Engineer: The target is a DUF5348 domain-containing protein from Bacillota.

Target sequence: MFGILIFNGDRPDIALEDGTLYGGLHCGDCFRYYADGWLHVRLEYNEDEWVLVCHENPIPIKYGTQVNL

Starting antibody Fv, with heavy (HC) and light (LC) chains each numbered sequentially: VH: EVQLEESGGGLVTPGGSLRLSCAASGYTFSKSGMSWVRQTPEKRLEWVAFIRKDGSKKSYPDTVKGRFTISRDDAKNTLYLQMSSLQSEDTAMYYCTRIGWIGIAYWGRGTTLTVSS VL: QAVVTQESALTTSPGETVTLTCRSSTGAIVDGLVVNWVQEKPDHLFTGLIGAFGKRQAGVPVRFSGSLIGGKAALTITGAQTEDEAIYFCALLLRRQWVFGGGTKLTVL

In silico complex, binder last:
């Protein structure tokens, strides 16, 4: 399912194509994330911030980015 | 042109039930999530219900959970709000809204519910 | 329960720039939070203006812009016009629920 990565006030979440929410993403969740091509990422919480992990490297989340689960 | 037309409002005594309808046109109804939003006599806006395009998920605030049920009939391009155990605090203008990607872009004209003795 | 607070009323003049603000009781409105702006005109005519990430809805004049300023959401009208006299609501998507502000009555004199 396709959507846009948002912060729902508690955690990262996905605004779905129909305008509703996925319902919250959790640590260890894997999905595709568009950054000059589709990346496979895992969501993690690193002490004081949410980050994505791609090929073992953390990258900052850019909210508004297209995602696919 | 997107058009949303609510109906079914009226006067109800406390504890009563009523079903609102919203006829949708001008877009592919089955591809959009839909919601109900109400405006109280004090002019406050309150979200009341959301439904996903495929009906697989419905959500409500605690103020109406258990009393209100949102539903959709894609064959009829119609959104419903079934309300029960109505209270005076439910008195409001009820609006049908079409949810677009990350926004509440299209609103109906509303239908009035009055709950009083 | 989250409370979303807006100015009760603001007055501006045609051609002026005015900024309406929206604040959450749960904390600063941070990047990634979904903020919407909605306009109400008489009689009960509601129109979505700004969706997430400052995106203008179809048909909305470019003088309307949404941003985040100092932990608040802001709606800026650059070059206000007399037809902009309306009530403006912000809505925040907090913990999967839309929470509306109390609305700002904008008067254009």
């Amino acid at each position: 399912m396709f959507g846009i990565l948002i912060f729902n006030g508690d955690r990262p979440d996905i605004a779905l194509e129909d305008g509703t929410l996925y319902g919250g993403l959790h640590c260890g969740d894997c999905f595709r994330y568009y950054a000059d091509g589709w990346l496979h990422v895992r969501l993690e919480y690193n002490e004081d911030e949410w980050v994505l992990v791609c090929h073992e490297n953390p990258i900052p989340i850019k909210y508004g980015t297209q995602v696919n689960l | 042109e997107v058009q949303l037309e609510e109906s079914g409002g009226g006067l109800v005594t406390p504890g009563g039930s009523l079903r609102l309808s919203c006829a949708a046109s001008g877009y592919t109804f089955s591809k959009s999530g839909m919601s109900w939003v109400r405006q109280t006599p004090e002019k406050r806006l309150e979200w009341v219900a959301f439904i996903r395009k495929d009906g697989s998920k419905k959500s409500y605030p605690d103020t109406v959970k258990g009393r209100f049920t949102i539903s959709r009939d894609d064959a009829k391009n119609t959104l419903y709000l079934q309300m029960s155990s109505l209270q005076s605090e439910d008195t409001a203008m009820y609006y049908c809204t079409r949810i677009g990607w990350i926004g509440i872009a299209y609103w109906g004209r509303g239908t009035t519910l009055t709950v009083s003795s | 329960q989250a409370v979303v607070t807006q100015e009760s009323a603001l007055t501006t003049s045609p051609g002026e720039t005015v900024t309406l603000t929206c604040r959450s009781s749960t904390g600063a409105i941070v990047d990634g939070l979904v903020v919407n702006w909605v306009q109400e005109k008489p009689d009960h005519l509601f129109t979505g203006l700004i969706g997430a990430f400052g995106k203008r809805q179809a048909g909305v004049p470019v003088r309307f812009s949404g941003s985040l300023i100092g932990g608040k959401a802001a709606l800026t009208i650059t070059g206000a016009q007399t037809e902009d006299e309306a009530i403006y609501f912000c809505a925040l998507l907090l913990r999967r629920q839309w929470v509306f502000g109390g609305g700002t009555k904008l008067t254009v004199l």

Analyst: All structures and outcomes here are computed, and none rests on a binding measurement.

Engineer: The first candidate has LC G to I at position 32, in CDR-L1, where the glycine makes a backbone-to-backbone hydrogen bond with target F7. How does it fare?

Analyst: It is predicted to bind far worse than the starting design, and no reliable pose emerges. Such a close backbone approach to the target's strand probably leaves little room for a branched side chain.

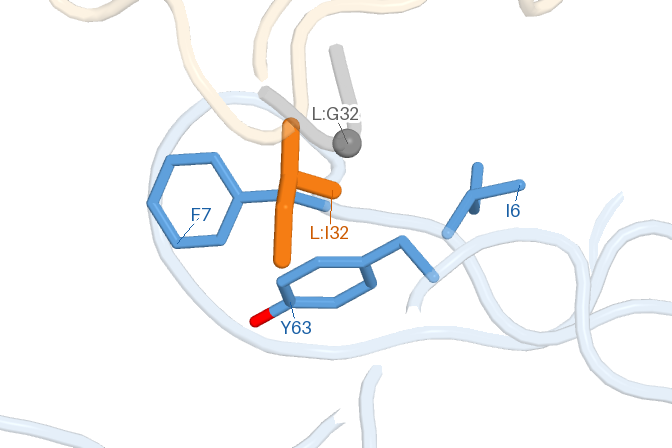
LC G to I at position 32, overlaid on the earlier pose near target I6, F7 and Y63, with the old side chain gray, the new one orange and target residues blue. Only one of the repeated predictions is pictured each time, with dashes for its possible hydrogen bonds; the description keeps to bonds found in a majority of the models.

Engineer: LC F53, in CDR-L2, rests against target I6, Y63 and G64. What about F to Y at position 53?

Analyst: That ranks far lower, with no dependable placement on the target. The only addition is a hydroxyl, so this largely nonpolar patch may lack the space or a polar partner for it.

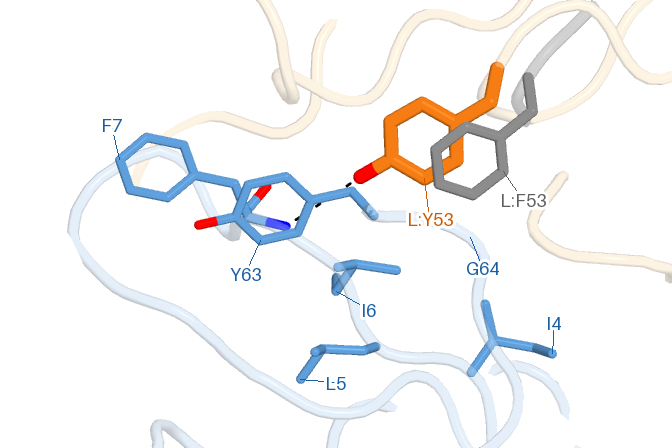
LC F to Y at position 53, with target I6, Y63, G64 and neighbours.

Engineer: And HC K to N at position 53, in CDR-H2? The lysine lies against target D18 and hydrogen-bonds to it through its own backbone.

Analyst: The prediction is about level, so the parent, our best design so far, remains the starting one. Asparagine still touches D18, though without the hydrogen bond. The positive charge seems to contribute little here.

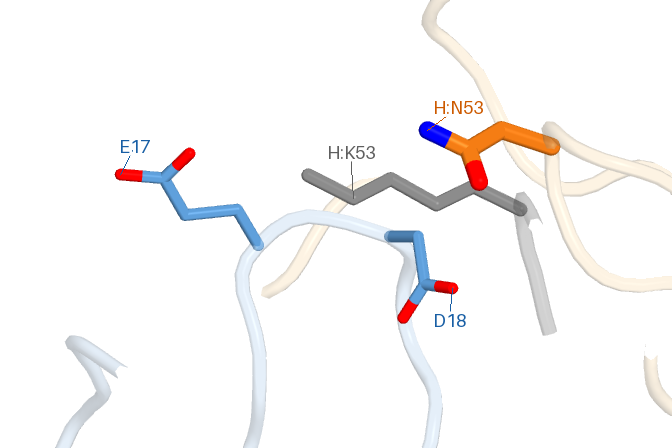
HC K to N at position 53, beside target E17 and D18.

Engineer: HC G33, in CDR-H1, pairs its backbone with that of target D18. What does G to Y at position 33 do?

Analyst: It is expected to be a weaker binder, and its pose is uncertain. A large ring plausibly keeps the target's loop from coming close enough for that hydrogen bond.

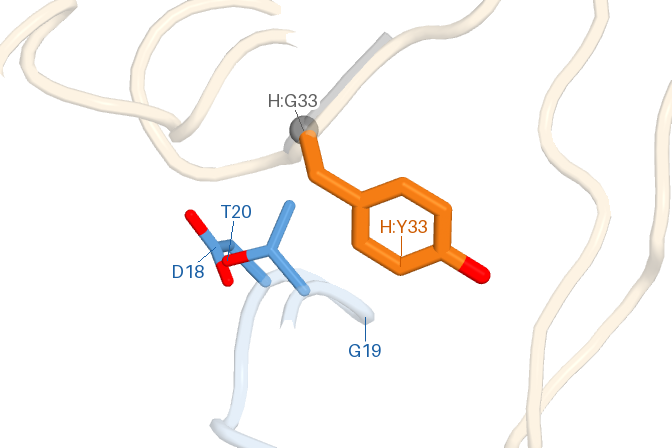
HC G to Y at position 33, overlaid on the earlier pose near target D18, G19 and T20.

Engineer: In CDR-H3, HC I99 sits against target G19. Suppose we take I to L at position 99.

Analyst: That comes out ahead in the prediction and becomes the parent. Leucine keeps the G19 contact, and LC R95 now packs against target D10, its salt-bridge partner. Moving the side-chain branch may improve the fit against the bare glycine backbone, though the contacts hardly explain the gain.

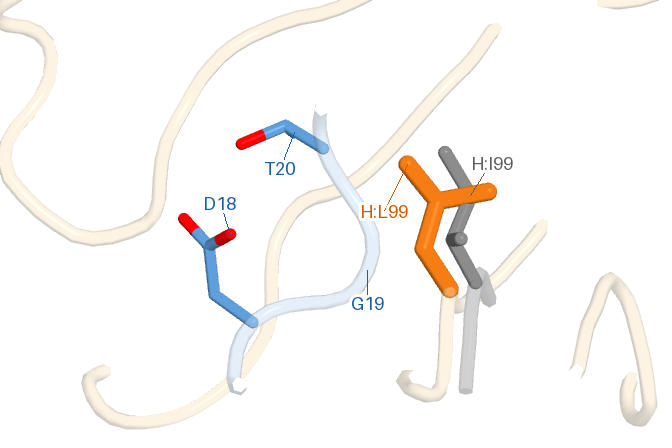
HC I to L at position 99, with target D18, G19 and T20.

Engineer: This candidate combines HC K to Y at position 53, HC K to G at position 57, LC F to L at position 53 and LC L to Y at position 93. In order, the old residues meet target D18, the Y22 backbone, the I6/Y63/G64 patch and L21.

Analyst: It is predicted to bind much worse, and the complex cannot be modelled with confidence. Losing the LC F53 ring could matter, given that position's earlier sensitivity, but these mutations cannot be separated.

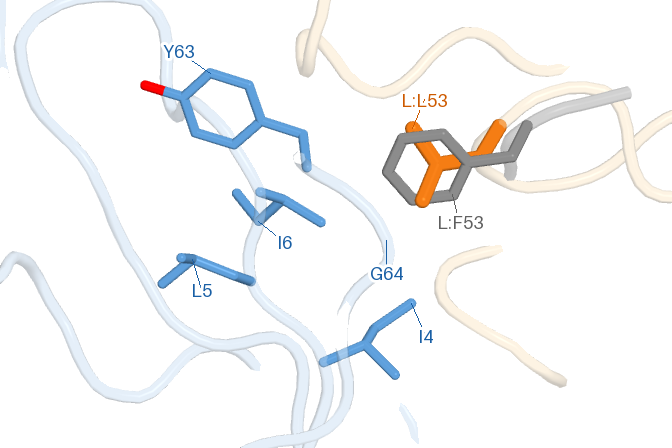
LC F to L at position 53, with target I6, Y63, G64 and neighbours.

Engineer: LC R96, in CDR-L3, contacts target L21 and G23 and hydrogen-bonds to the G23 backbone. What happens with R to G at position 96?

Analyst: It ranks far higher and takes over as the parent. Glycine only grazes L21, while HC F50 gains contact with target T20. Removing the long, charged side chain may relieve crowding or let the loop settle differently. A residue with visible contacts can still be a net cost.

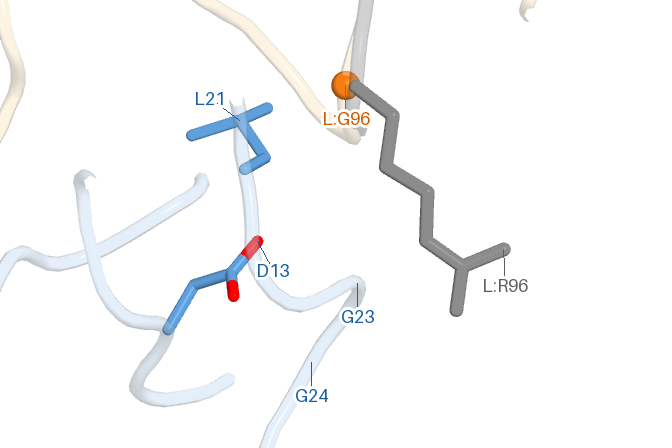
LC R to G at position 96, near target D13, L21, G23 and G24.

Engineer: Now take HC L to V at position 99, G to H at position 100 and I to V at position 102, plus LC L to I at position 33. HC L99 lies on target G19, G100 brushes D18 and G19, and I102 has no consistent contact. LC L33 touches target F7 and N8.

Analyst: The set is expected to be a stronger binder, and all of it is carried forward as the parent. HC V99 stays on target G19, H100 reaches E17, and V102 lightly meets A15 and L21. LC I33 covers target F7 and G9.

Elsewhere, HC R52 trades its hydrogen bonds to the target's L21 and Y22 backbones for a salt bridge with D18. HC F50 gains target G19, and HC W101 gains A15. A closer fit around the target's acidic loop may be the reason, but no single mutation can take the credit.

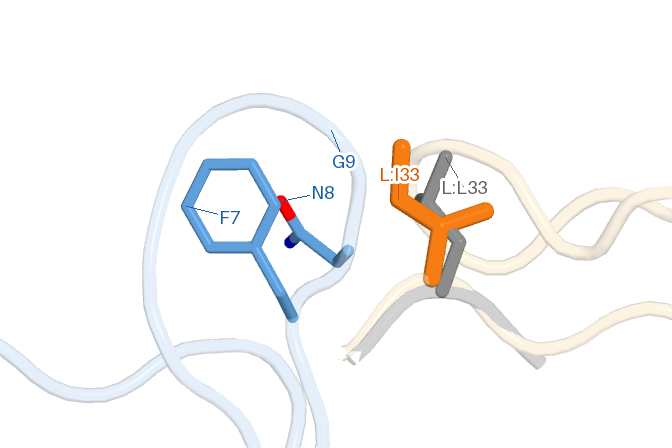
LC L to I at position 33, with target F7, N8 and G9.

Engineer: What about HC V to I at position 99 and H to Y at position 100, with LC I to L at position 33 and G to R at position 96? Those residues currently touch target G19, E17, F7 with G9, and, faintly, L21.

Analyst: This comes out behind in the prediction. HC I99 keeps target G19, and Y100 packs against and hydrogen-bonds to E17. LC L33 keeps target F7 but loses G9, and R96 leans on L21. Restoring the arginine is a plausible cost, given the earlier gain on removing it, although it is not isolated here.

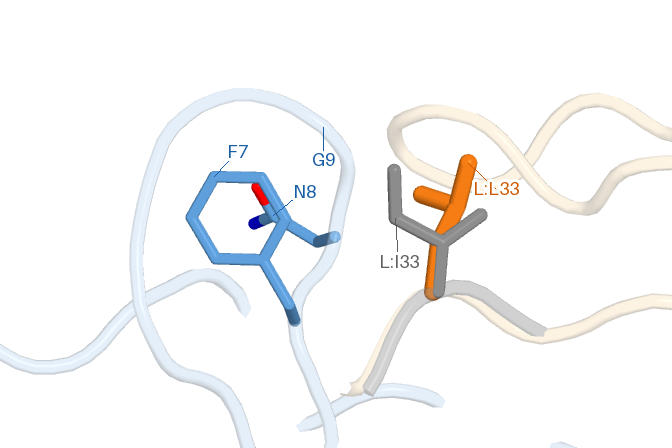
LC I to L at position 33, with target F7, N8 and G9.

Engineer: HC R52 forms that salt bridge with target D18 and lies against T20. How does R to L at position 52 do?

Analyst: It is predicted to bind far worse. Leucine keeps T20 but cannot pair with the aspartate. HC F50 also loses target G19 and T20, and HC K53 its hydrogen bond to D18, while HC V102 picks up A15. The arginine appears to anchor CDR-H2 on this loop.

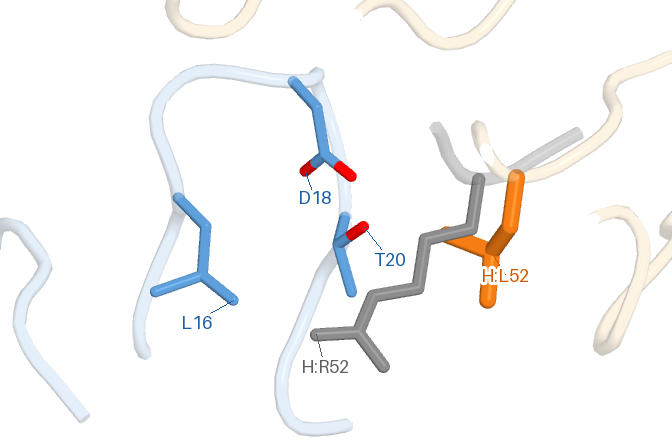
HC R to L at position 52, with target L16, D18 and T20.

Engineer: Back at LC G32, backbone-bonded to target F7, what about G to M at position 32?

Analyst: It ranks far below the parent, without a trustworthy pose. Methionine is flexible and unbranched, yet fares like isoleucine. That suggests the site has little room for a side chain, or needs a backbone shape that glycine adopts most easily.

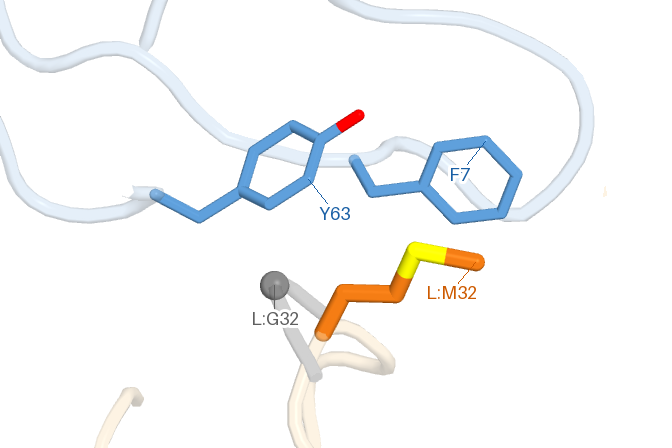
LC G to M at position 32, near target F7 and Y63.

Engineer: Consider HC K to Q at position 53 and V to I at position 99, with LC G to L at position 32 and V to F at position 34. The originals contact target D18, G19, the F7 backbone and I6, respectively.

Analyst: A much weaker binder is expected, and no clear binding arrangement appears. Replacing LC G32 fits the earlier losses there, and phenylalanine might crowd target I6, but the individual effects are unknown.

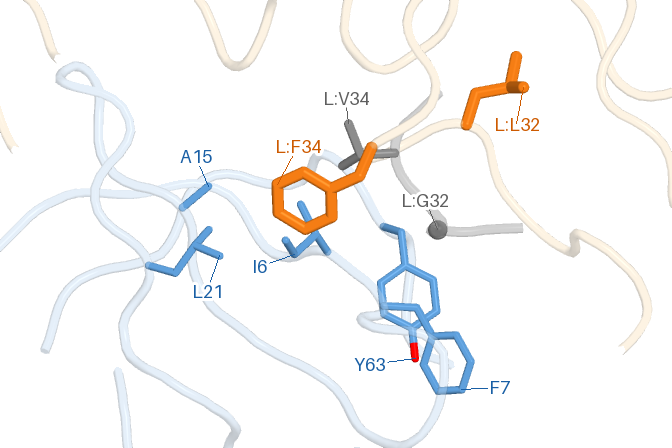
LC V to F at position 34 and G to L at position 32, overlaid on the earlier pose near target I6, F7, A15, L21 and Y63.

Engineer: HC V99 rests on target G19. What does V to Y at position 99 give?

Analyst: It ranks lower. Tyrosine reaches both G19 and T20, and HC V102 gains target A15. However, HC R52 loses its salt bridge to target D18, HC H100 loses E17, and HC W101 loses G3. The ring seems to disturb its neighbours in a space better suited to a modest aliphatic residue.

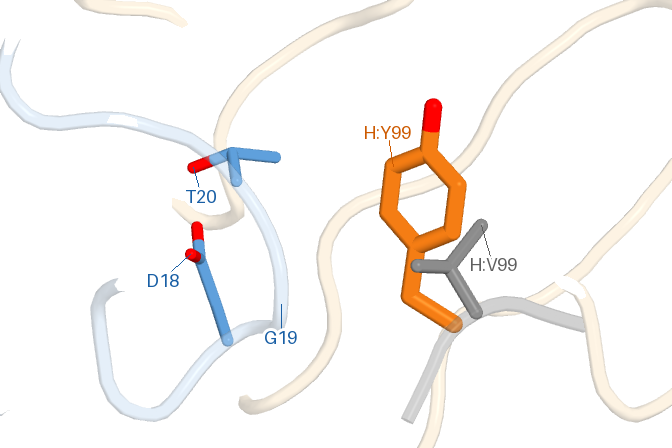
HC V to Y at position 99, with target D18, G19 and T20.

Engineer: This one is all LC: G to P at position 32, F to K at position 53, L to Y at position 93 and L to I at position 94. G32 bonds to target F7, F53 covers I6, Y63 and G64, L93 meets L21, and L94 skims N8 and G9.

Analyst: It falls far behind in the prediction, with no convincing pose. Proline restricts the backbone and lacks an amide hydrogen, while lysine brings charge to a largely nonpolar patch. Either could hurt, and the set says little about positions 93 and 94 individually.

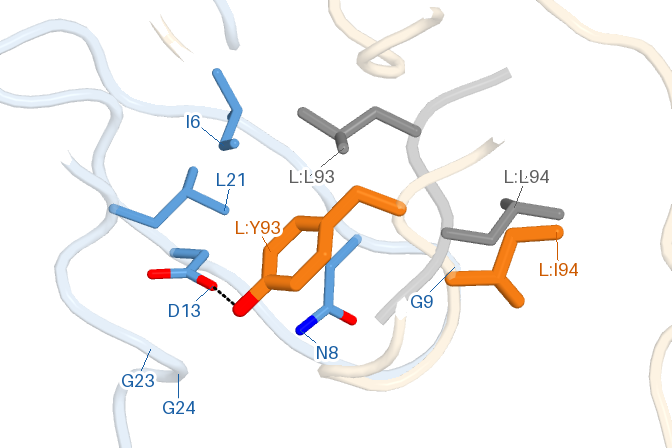
LC L to Y at position 93 and L to I at position 94, near target N8, G9, L21 and neighbours.

Engineer: HC S32, in CDR-H1, makes only glancing contact with target D18. And S to Y at position 32?

Analyst: Predicted binding is essentially unchanged, so the parent stays. Tyrosine is just as marginal at D18. HC H100 gains a hydrogen bond to target E17, while HC W101 loses A15. This position probably lies at the rim, where bulk is tolerated.

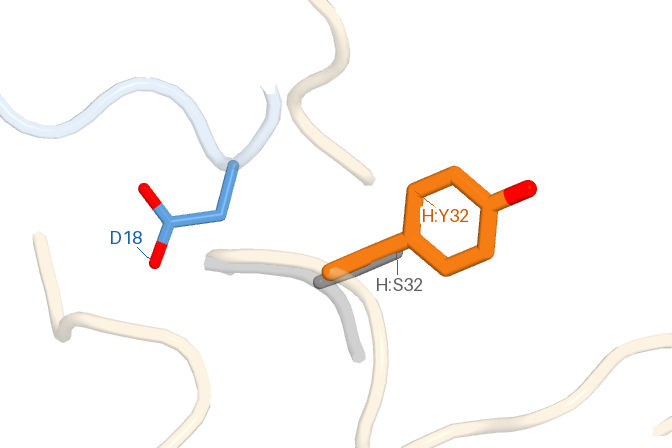
HC S to Y at position 32, beside target D18.

Engineer: HC H100 packs against target E17. How about H to F at position 100?

Analyst: It ranks about the same and is not kept. Phenylalanine also lies against E17, suggesting that a ring's surface matters more here than histidine's polar atoms.

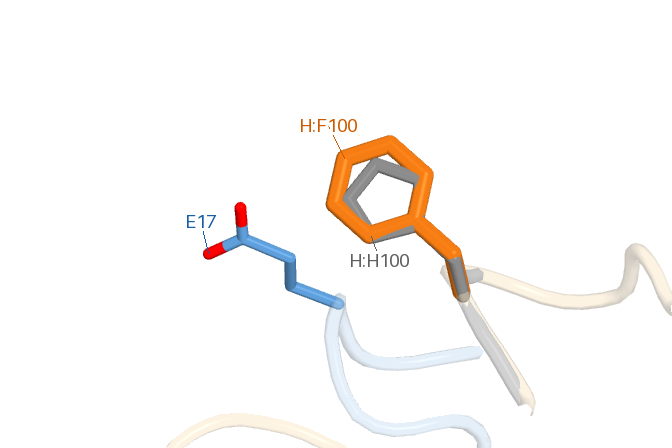
HC H to F at position 100, beside target E17.

Engineer: In this parent, HC K57 hydrogen-bonds to the backbone of target L21. What follows from K to L at position 57?

Analyst: The prediction hardly moves, and the parent keeps its lysine. Leucine gives up the bond and only brushes target T20. That bond may be worth little because water can satisfy the same groups.

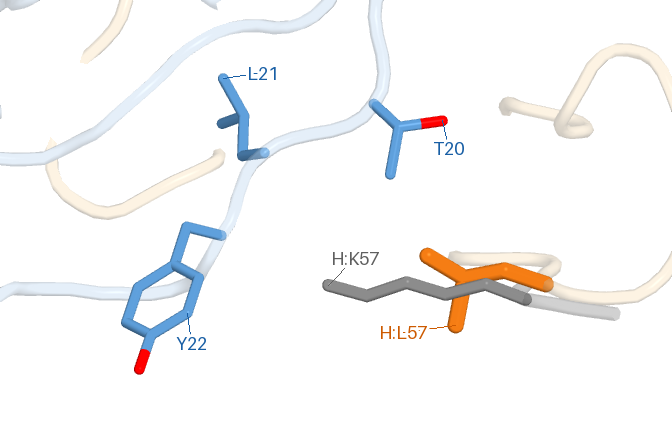
HC K to L at position 57, near target T20, L21 and Y22.

Engineer: Take HC F to Q at position 50 and K to R at position 53, with LC L to G at position 94 and G to R at position 96. HC F50 covers target G19 and T20, and K53 holds D18. LC L94 skims target N8 and G9, and G96 skims L21.

Analyst: That is predicted to bind far worse, despite new polar contacts. HC Q50 hydrogen-bonds to the target's G19 backbone, R53 forms a salt bridge with E17 while staying on D18, and R52 hydrogen-bonds to T20. LC G94 grazes target N8 and L21, and R96 finds no lasting partner.

Meanwhile, HC G33 loses its backbone bond to target D18, H100 loses E17, and W101 loses A15. The new bonds apparently fail to compensate for a disturbed fit, though the cause cannot be pinned on one mutation.

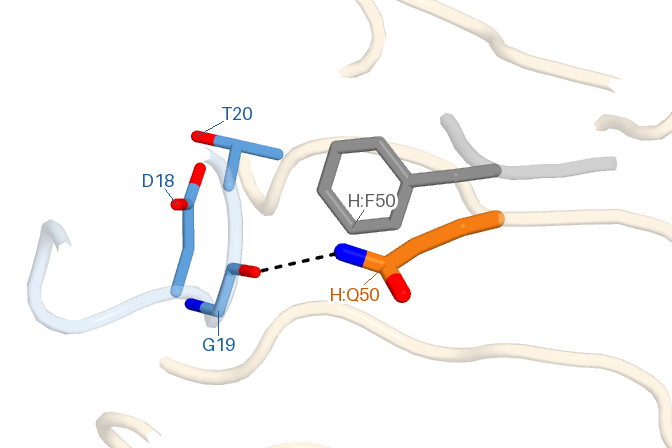
HC F to Q at position 50, with target D18, G19 and T20.

Engineer: Which design is best overall?

Analyst: The parent carrying HC V99, H100 and V102 with LC I33 and G96. It is predicted to bind far better than the start, and its interface is modelled with confidence.

Its sequence: VH: EVQLEESGGGLVTPGGSLRLSCAASGYTFSKSGMSWVRQTPEKRLEWVAFIRKDGSKKSYPDTVKGRFTISRDDAKNTLYLQMSSLQSEDTAMYYCTRVHWVGIAYWGRGTTLTVSS VL: QAVVTQESALTTSPGETVTLTCRSSTGAIVDGIVVNWVQEKPDHLFTGLIGAFGKRQAGVPVRFSGSLIGGKAALTITGAQTEDEAIYFCALLLRGQWVFGGGTKLTVL

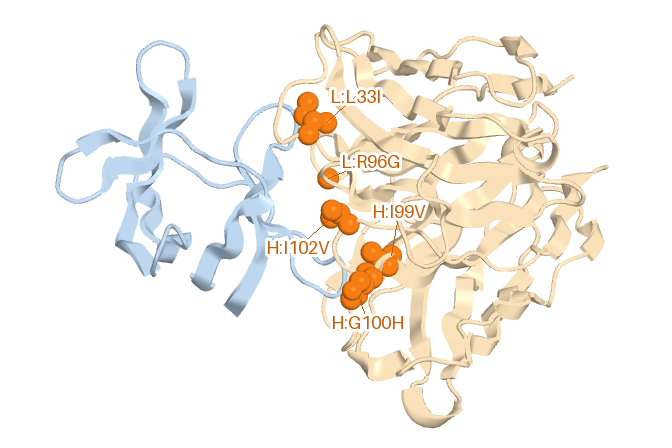
The whole final complex, with the target pale blue, the binder pale orange and side chains that differ from the start as orange spheres.

Engineer: So what does this target want from a binder?

Analyst: The predictions favor a close fit on two surfaces. At the target's E17 to T20 loop, they favor glycine at HC 33 for backbone pairing, arginine at HC 52 for D18, and a modest aliphatic residue at HC 99 against G19. HC F50 and a ring at HC 100 add packing. HC W101, never varied, spans target G3, I4 and A15 to E17.

Along the target's I6 and F7 strand, they favor glycine at LC 32 and phenylalanine at LC 53, with aliphatic residues at LC 30, 33 and 34 alongside. LC R95, also never varied, pairs with target D10. LC L93 covers target L21, and nearby LC 96 does much better as glycine than as arginine.

HC 32, 53 and 57 each tolerate the single mutation tried. The changes to avoid are bulk at the backbone-pairing glycines or HC 99, a hydroxyl on LC F53, and loss of the HC R52 salt bridge. Extra contacts alone do not guarantee better predicted binding.